A tyrosine sits at the very end of our target, a YopX protein domain-containing protein from Paenibacillus. Beside that aromatic tail lie strands that mix greasy side chains with many acidic ones. We approach this surface with a 66-residue minibinder built from two helices.

Target sequence: MKIYINNIQRDVDEGYVIDFVSSYGVGVATYIGEKPAPNKECFVEVDIEGVLRWGEDIEKCSAKLYKIEKLGNLIWIYGTLESLDEDGYAILRIGESIVSLETSGQNFPIGSNIKVKSSNVKLYDVGY

Starting binder: NEEEEEEEEEILREIIYFLWEILKWLKKEGKDKDPYFQIVQELYFELEKKLKRLRKRRRKRKRKEQ

This is the structural model for those sequences.
Amino acid sequence: MKIYINNIQRDVDEGYVIDFVSSYGVGVATYIGEKPAPNKECFVEVDIEGVLRWGEDIEKCSAKLYKIEKLGNLIWIYGTLESLDEDGYAILRIGESIVSLETSGQNFPIGSNIKVKSSNVKLYDVGY
Amino acid sequence: NEEEEEEEEEILREIIYFLWEILKWLKKEGKDKDPYFQIVQELYFELEKKLKRLRKRRRKRKRKEQ
Repeated sequence: MKIYINNIQRDVDEGYVIDFVSSYGVGVATYIGEKPAPNKECFVEVDIEGVLRWGEDIEKCSAKLYKIEKLGNLIWIYGTLESLDEDGYAILRIGESIVSLETSGQNFPIGSNIKVKSSNVKLYDVGY
Repeated sequence: NEEEEEEEEEILREIIYFLWEILKWLKKEGKDKDPYFQIVQELYFELEKKLKRLRKRRRKRKRKEQ
């Protein structure tokens, strides 16, 4: 996913909490590794840590949207449920990008429009 | 094992990069509606899913070791 880093909010043990802009909207996440350059475009992998619960962290959305919204230190990621494995590994489609999810509970049907909330989002530099 | 996973991740990254370059070139040539573009794009997405699963498993293991 291509992002623009607006601001580095603070240093943390594993990296840097940043504000970012993407073609899908504005977000907040922890950039893993060395200090990124602010006010510059970069390509990242978005990783949502932890186990997400269907009906709690993952909600059904009435419209097909590819969107990222920031609410304080929490973000919502809107997309479609592209795949789900028996062990709860799921793929959220957001435009031309995918986000992998670990999930628990009673899932929605594959192809559902969903929104996913998390305050535990990590960004990794894409190593092409 | 860890060495096999590291090699798999590197191979997947290289293949995915190559497919992405092909897709970019085909789009520049106005061929993003061709059946070949769709076939390459499907493979790109399938390998990207596989890479993300592998990375998520490896990252989860590293977090447990802390």

Every structure and outcome here is predicted by computer, and none is measured at the bench. Edits are always to the binder, and each candidate is built from and compared with the best design so far, called the reference.

Briefly, what is R59I+R63P predicted to do to binding? On the second helix, R59 forms salt bridges with the target's E45 and D47 and rests against its Y124, while R63 pairs with the target's E49. Predicted binding is greatly impaired, and no reliable docked structure emerges. Losing positive charge opposite these acids is a likely cause, though proline may also disrupt the helix.

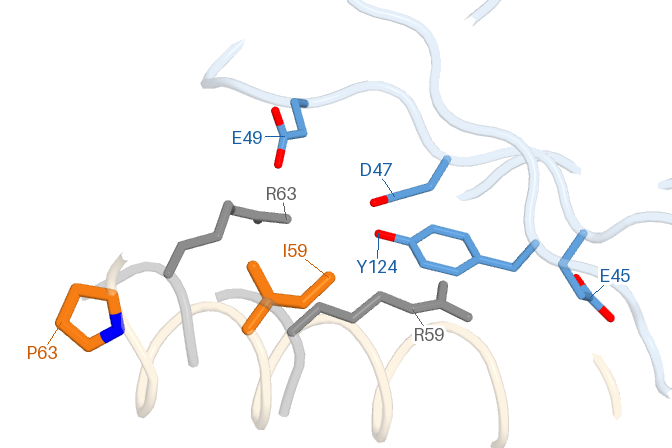
R59I+R63P near the target's E45, D47, E49 and Y124, with old side chains in gray, new ones in orange and target residues in blue. The close-ups each come from a single predicted structure, whose polar contacts are dashed; the text counts only contacts that most of the models share.

Does K27W+R53I do anything to predicted binding? K27, on the first helix, only grazes the target's E96. R53, on the second, pairs with the target's D85 and D87, and lies against Y89 while hydrogen bonding to its backbone. Yes, it weakens it. W27 finds no lasting partner, and I53 keeps only nonpolar contacts with the target's Y89 and I91. The binder's R57 takes over the aspartates, but R59 loses its bridge to the target's D47. Either edit could be responsible.

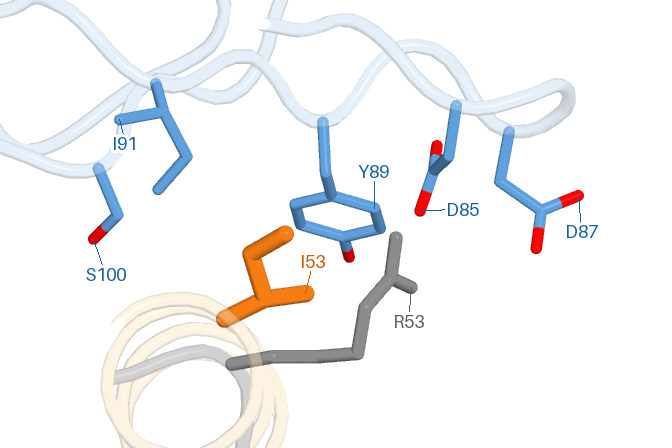
R53I with the target's D85, D87, Y89 and I91.

In the model, does Y17S+R59N tighten or loosen the complex? Y17, on the first helix, leans on the target's terminal Y128, and R59 bridges the target's E45 and D47. It loosens the modelled complex drastically, leaving no trustworthy pose. Serine gives up a ring, and asparagine gives up charge and reach. With both collapses involving R59, suspicion falls on that position.

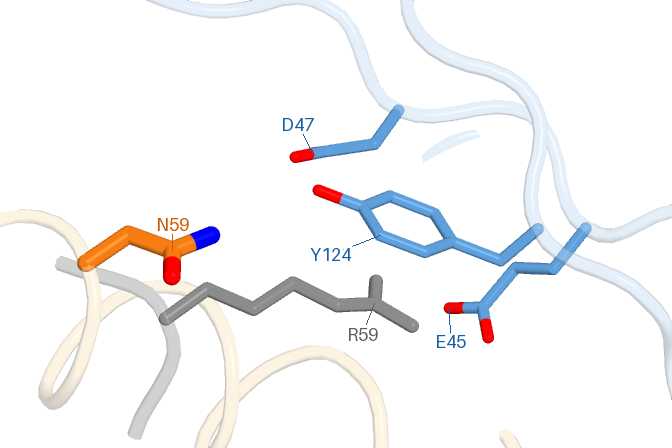
R59N with the target's E45, D47 and Y124.

Is K52A+R57K worth synthesizing for tighter binding? K52 pairs with the target's E45 and lies across its I98 and S100, while R57 has no steady partner. Yes, likely: predicted binding improves, and this becomes the reference. A52 just brushes the target and K57 stays free, but the binder's F45 now reaches the target's E96 and I98, and K56 hydrogen bonds to the backbone of the target's S100. A smaller residue at 52 may let the helix settle better, though the edits are not tested separately.

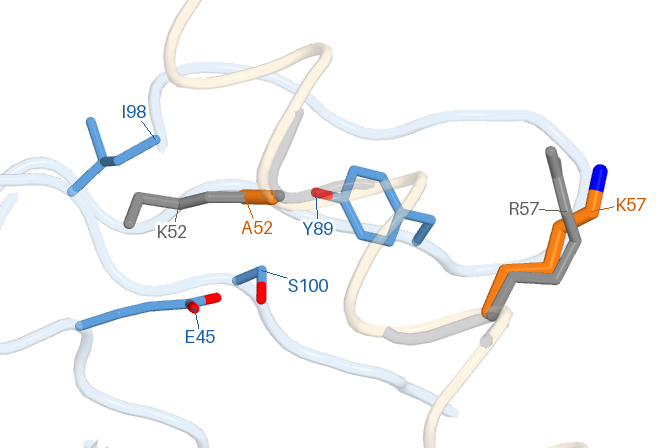
K52A+R57K with the target's E45, Y89, I98 and S100.

What is the predicted effect of R53Q+R59F? R53 holds the target's D85, D87 and Y89, and R59 its E45, D47 and Y124. Binding is predicted to suffer badly, and the binder cannot be placed with confidence. Neither glutamine nor phenylalanine can form a salt bridge, which probably matters on so acidic a surface.

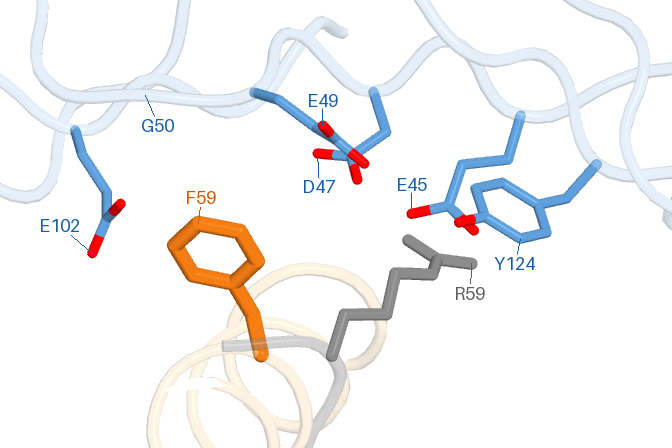
R59F, with the variant laid onto the earlier design's pose, near the target's E45, D47 and Y124.

Does Y17H+Y44F+K62Y change predicted binding at all? Y17 rests on the target's Y128, Y44 on the second helix hardly reaches it, and K62 has no regular contact. Yes, it strengthens it, and all three edits enter the reference. H17 and F44 both sit against the target's Y128, joined by the binder's R13 and I16, while Y62 stays clear. A snugger cradle for the terminal tyrosine plausibly outweighs some contacts lost elsewhere, but no single edit can claim the credit.

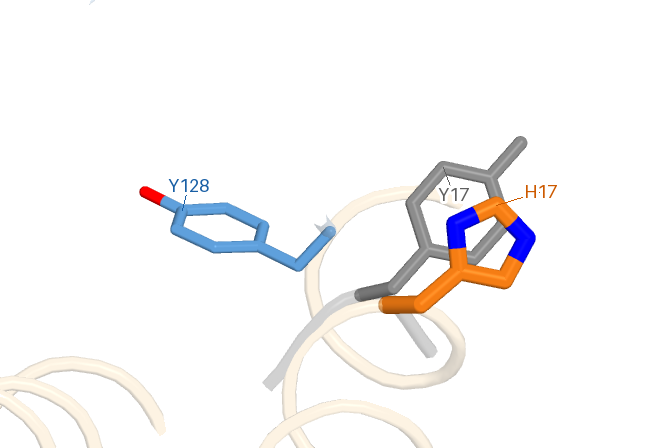
Y17H beside the target's Y128.

Does W20H+E21Y+I39A make the modelled complex tighter or looser? W20, on the first helix, touches the target's F43 and Y128, while E21 and I39 hold nothing steadily. Neither: the prediction is about the same, so the reference stays. H20 keeps tryptophan's partners, Y21 skims the target's Y128, and A39 is uninvolved. The binder's R13 and I16 slip off the tail at no evident net cost.

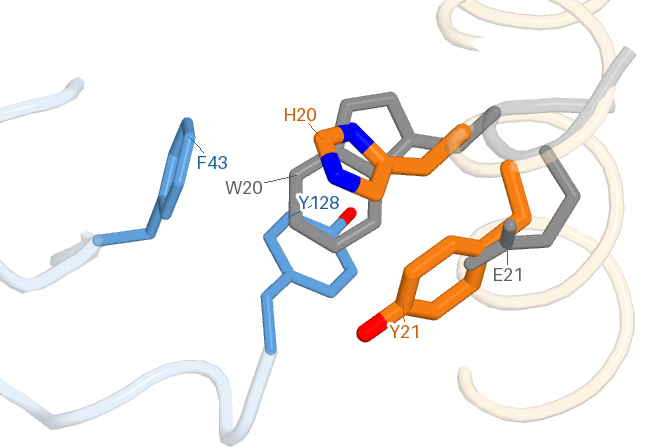
W20H+E21Y with the target's F43 and Y128.

Would F45L+K49R+R55M be worth making for a tighter binder? Along the second helix, F45 touches the target's R93 and E96. K49 lies over the target's I91 and I98 and pairs with its E82. R55 pairs with the target's E45 and hydrogen bonds to the backbone of its V126. No, it is predicted to bind worse. L45 retains only R93, and M55 scarcely meets the target's E45. R49 keeps lysine's contacts but brings its charge near the target's positive R93. That repulsion and the lost bonds at 55 are both plausible costs.

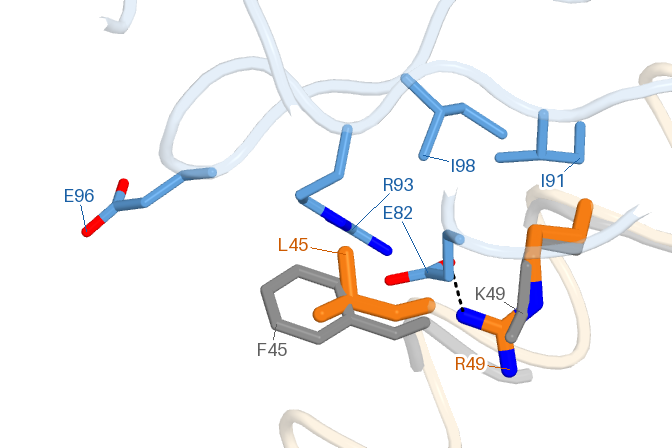
K49R+F45L with the target's E82, I91, R93, E96 and I98.

In short, how does K24E+R53V affect predicted binding? K24, on the first helix, has no stable contact, while R53 engages the target's D85, D87 and Y89. It impairs it. E24 is also unpartnered, and V53 touches only Y89, although the binder's K57 picks up the target's D87. Valine may be too short and too poor a helix former here, and extra negative charge may not suit an acidic target.

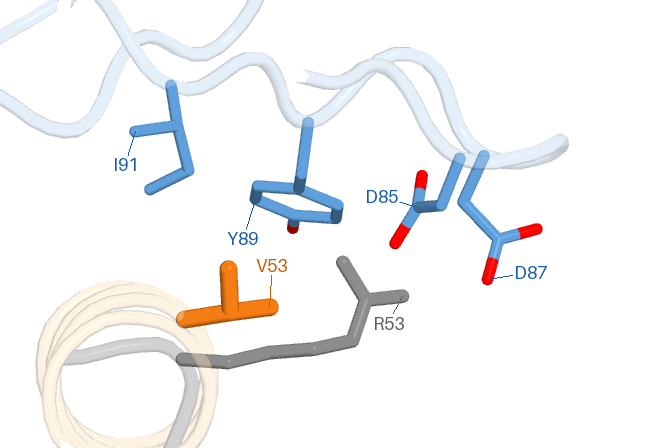
R53V with the target's D85, D87, Y89 and I91.

Does K24E+K49V make any difference in the model? K24 is free, while K49 spans the target's I91, I98 and E82. Yes, predicted binding weakens. V49 still meets the isoleucines but cannot pair with E82, and E24 again touches nothing steadily. Lysine seems suited to 49 because it offers both a greasy stem and a charged tip. Still, K24E appears in this setback and the previous one, so it may share the blame.

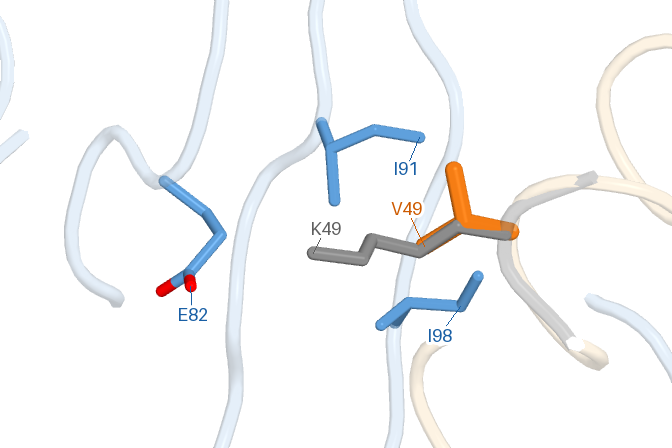
K49V with the target's E82, I91 and I98.

Is the complex predicted to tighten or loosen with F45N+R53L? F45 lies against the target's R93 and E96, and R53 against its D85, D87 and Y89. It tightens in the model, giving a new reference. N45 only grazes R93, and L53 trades the salt bridges for packing against the target's Y89 and I91. The binder's R55 also gains a hydrogen bond to the backbone of the target's D125.

So arginine is not essential at 53. Leucine may fill this patch while suiting a helix better than isoleucine or valine, which branch next to the backbone. But isoleucine reached the same partners, and each came with a different companion edit, so this remains an inference.

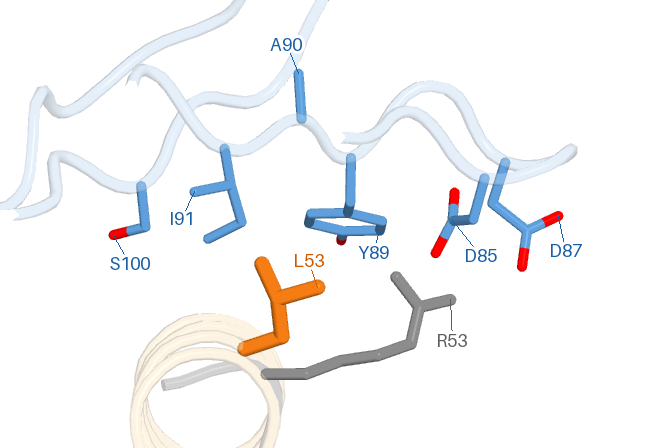
R53L with the target's D85, D87, Y89 and I91.

Should we synthesize R55Y+K56R if tighter binding is the goal? R55 grips the target's E45 and the backbone of its D125 and V126. K56 pairs with the target's D47, hydrogen bonds to the backbone of its I48, and nestles against its Y89, S100, L101 and E102. No, it is predicted to bind far worse. Y55 touches E45 and V126 without the polar bonds, and R56 turns to the target's D87 and E102. The binder's W20 and F44 also lose the target's Y128. Keeping the charge at 56 is apparently not enough to hold this arrangement together.

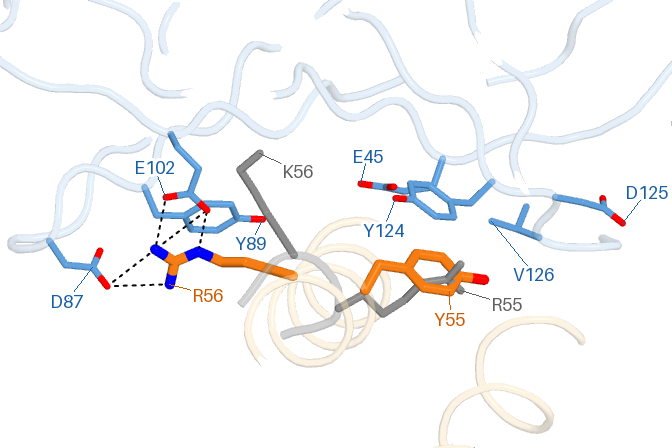
K56R+R55Y with the target's E45, D87, Y89, E102 and V126.

What does I16V+W20H+R55N do to computed binding? I16 and W20 flank the target's Y128, W20 also meets its F43, and R55 links its E45 to the backbone of its tail. The prediction is that it impairs it. V16 and H20 still touch Y128, but the F43 contact goes. N55 hydrogen bonds to the target's E45 without reaching the tail, suggesting that arginine's length matters along with its charge.

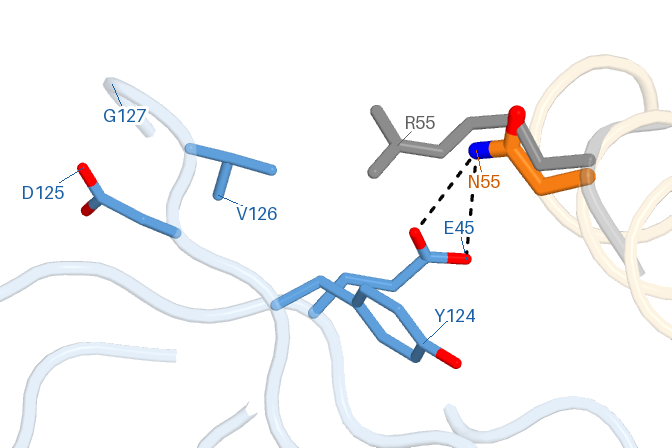
R55N with the target's E45, D125 and V126.

Does H17M+K49I+A52E shift predicted binding at all? H17 rests on the target's Y128 and hydrogen bonds to its backbone, K49 covers the target's E82, I91 and I98, and A52 skims its E45, I98 and S100. Yes, it weakens it sharply. M17 loses the hydrogen bond and I49 the salt bridge. E52 gains hydrogen bonds to the target's S100 but puts a negative charge beside the target's E45. Repulsion there probably compounds the other losses.

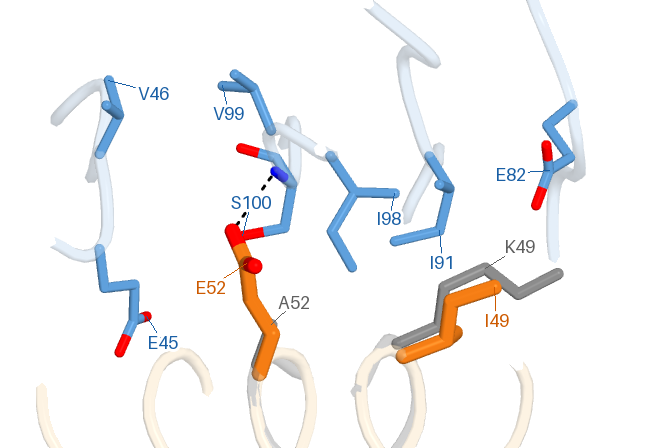
A52E+K49I with the target's E45, E82, I91, I98 and S100.

In the model, does F18E+Q38K tighten or loosen the complex? Neither F18, on the first helix, nor Q38, on the second, is in regular contact with the target. The modelled complex holds about as well as before, and the reference is kept. The replacements also stay out of the interface, which likely explains why such different chemistry is tolerated.

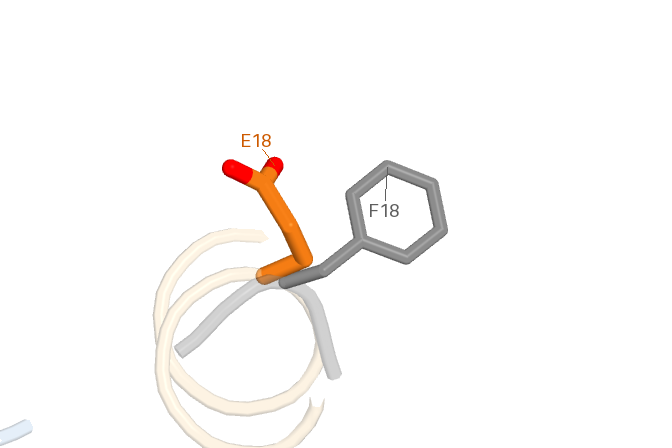
F18E, with no target residue close enough to be drawn.

Is W20H+E65R a good one to make for tighter binding? W20 sits against the target's F43 and Y128, while E65, near the binder's end, has no partner. No, it is expected to bind worse. Neither H20 nor R65 holds a steady contact, and the binder's R55 loses its bond to the backbone of the target's D125. The smaller ring seems to hold the aromatic pair less dependably than tryptophan.

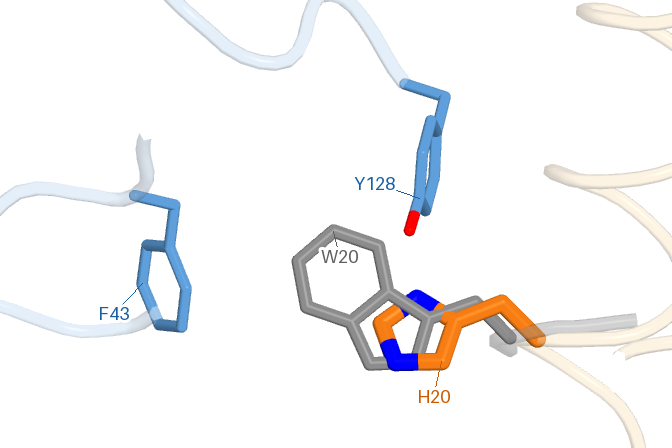
W20H with the target's F43 and Y128.

Briefly, W20H+E46K and predicted binding? W20 again starts against the target's F43 and Y128, and the binder's E46 sits near the like-charged E82 of the target. It impairs it. K46 removes that close pairing of acids but gains no partner, and H20 again drifts out of contact. Any electrostatic relief is probably outweighed by the lost aromatic packing.

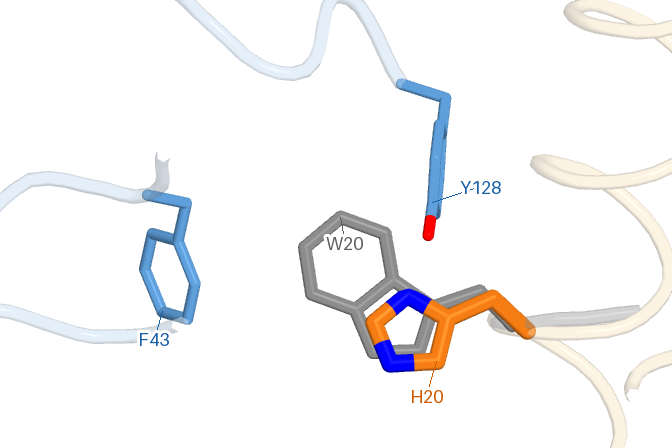
W20H near the target's F43 and Y128.

Does W20H+F37Y+Q41R do anything to binding in the model? W20 touches the target's F43 and Y128, while F37 and Q41, on the second helix, make no lasting contact. Not really: it is predicted to be neutral, and the reference stands. H20 keeps Y128, Y37 remains free, and R41 forms a salt bridge with the target's E96. That bridge may offset the smaller ring, though it is never tested alone.

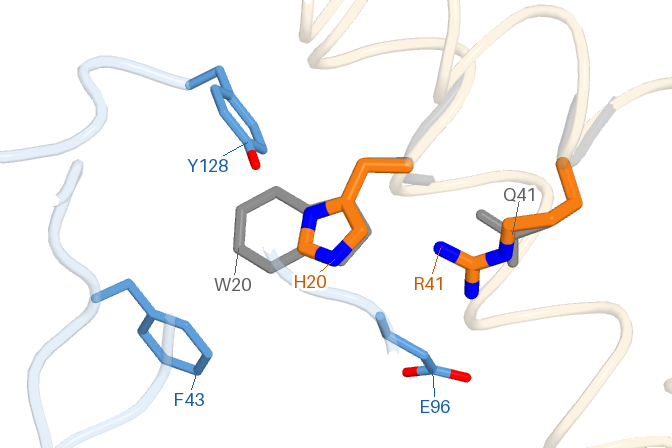
W20H+Q41R with the target's F43, E96 and Y128.

Does F44A+N45H+K49L tighten or loosen the predicted complex? F44 supports the target's Y128, N45 brushes its R93, and K49 spans its E82, I91 and I98. It loosens the modelled complex a great deal. A44 loses touch with the target, H45 still only brushes R93, and L49 keeps just I91. The binder's E48 and L51 close in on Y128, but apparently cannot make up for the missing ring and salt bridge.

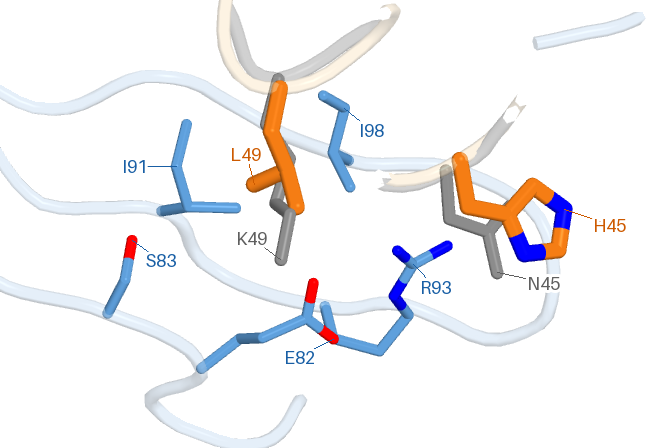
K49L+N45H with the target's E82, I91, R93 and I98.

The best design overall is therefore the reference that carries Y17H+Y44F+F45N+K52A+R53L+R57K+K62Y. It is predicted to bind far better than the start, and its interface is modelled with confidence.

Final binder: NEEEEEEEEEILREIIHFLWEILKWLKKEGKDKDPYFQIVQELFNELEKKLALLRKKRRKRYRKEQ

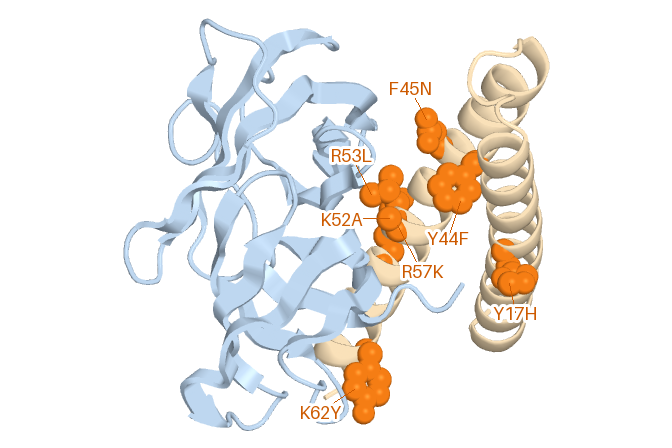
The whole final complex, with the target in pale blue, the binder in pale orange and side chains that differ from the start as orange spheres.

What does this target want? Since edits always came in groups, the lessons rest on recurring patterns. The predictions favor long, positive side chains facing its acids: the binder's R55 for the target's E45 and tail backbone, K56 for D47, and R59 for E45 and D47. Every candidate that replaced R59 lost its reliable pose. The binder's K57, K60 and R63 extend the pattern to the target's D85, E102 and E49.

Over the target's greasy strands, the predictions favor lysine at binder position 49, covering I91 and I98 while reaching E82, a small alanine at 52, and leucine at 53 against Y89 and I91. Around the target's Y128, they favor a cradle of the binder's I16, H17, W20 and F44, with hydrogen bonds from H17 and E48. Binder positions 18 and 38 look tolerant, and 45 does not need a ring.

The predictions argue against uncharged residues at binder positions 49, 55 and 59, an acid at 52, and swapping lysine for arginine at 49 or 56 on the assumption that they are interchangeable. They also discourage shrinking the rings at 20 and 44: candidates with histidine at 20 at best break even.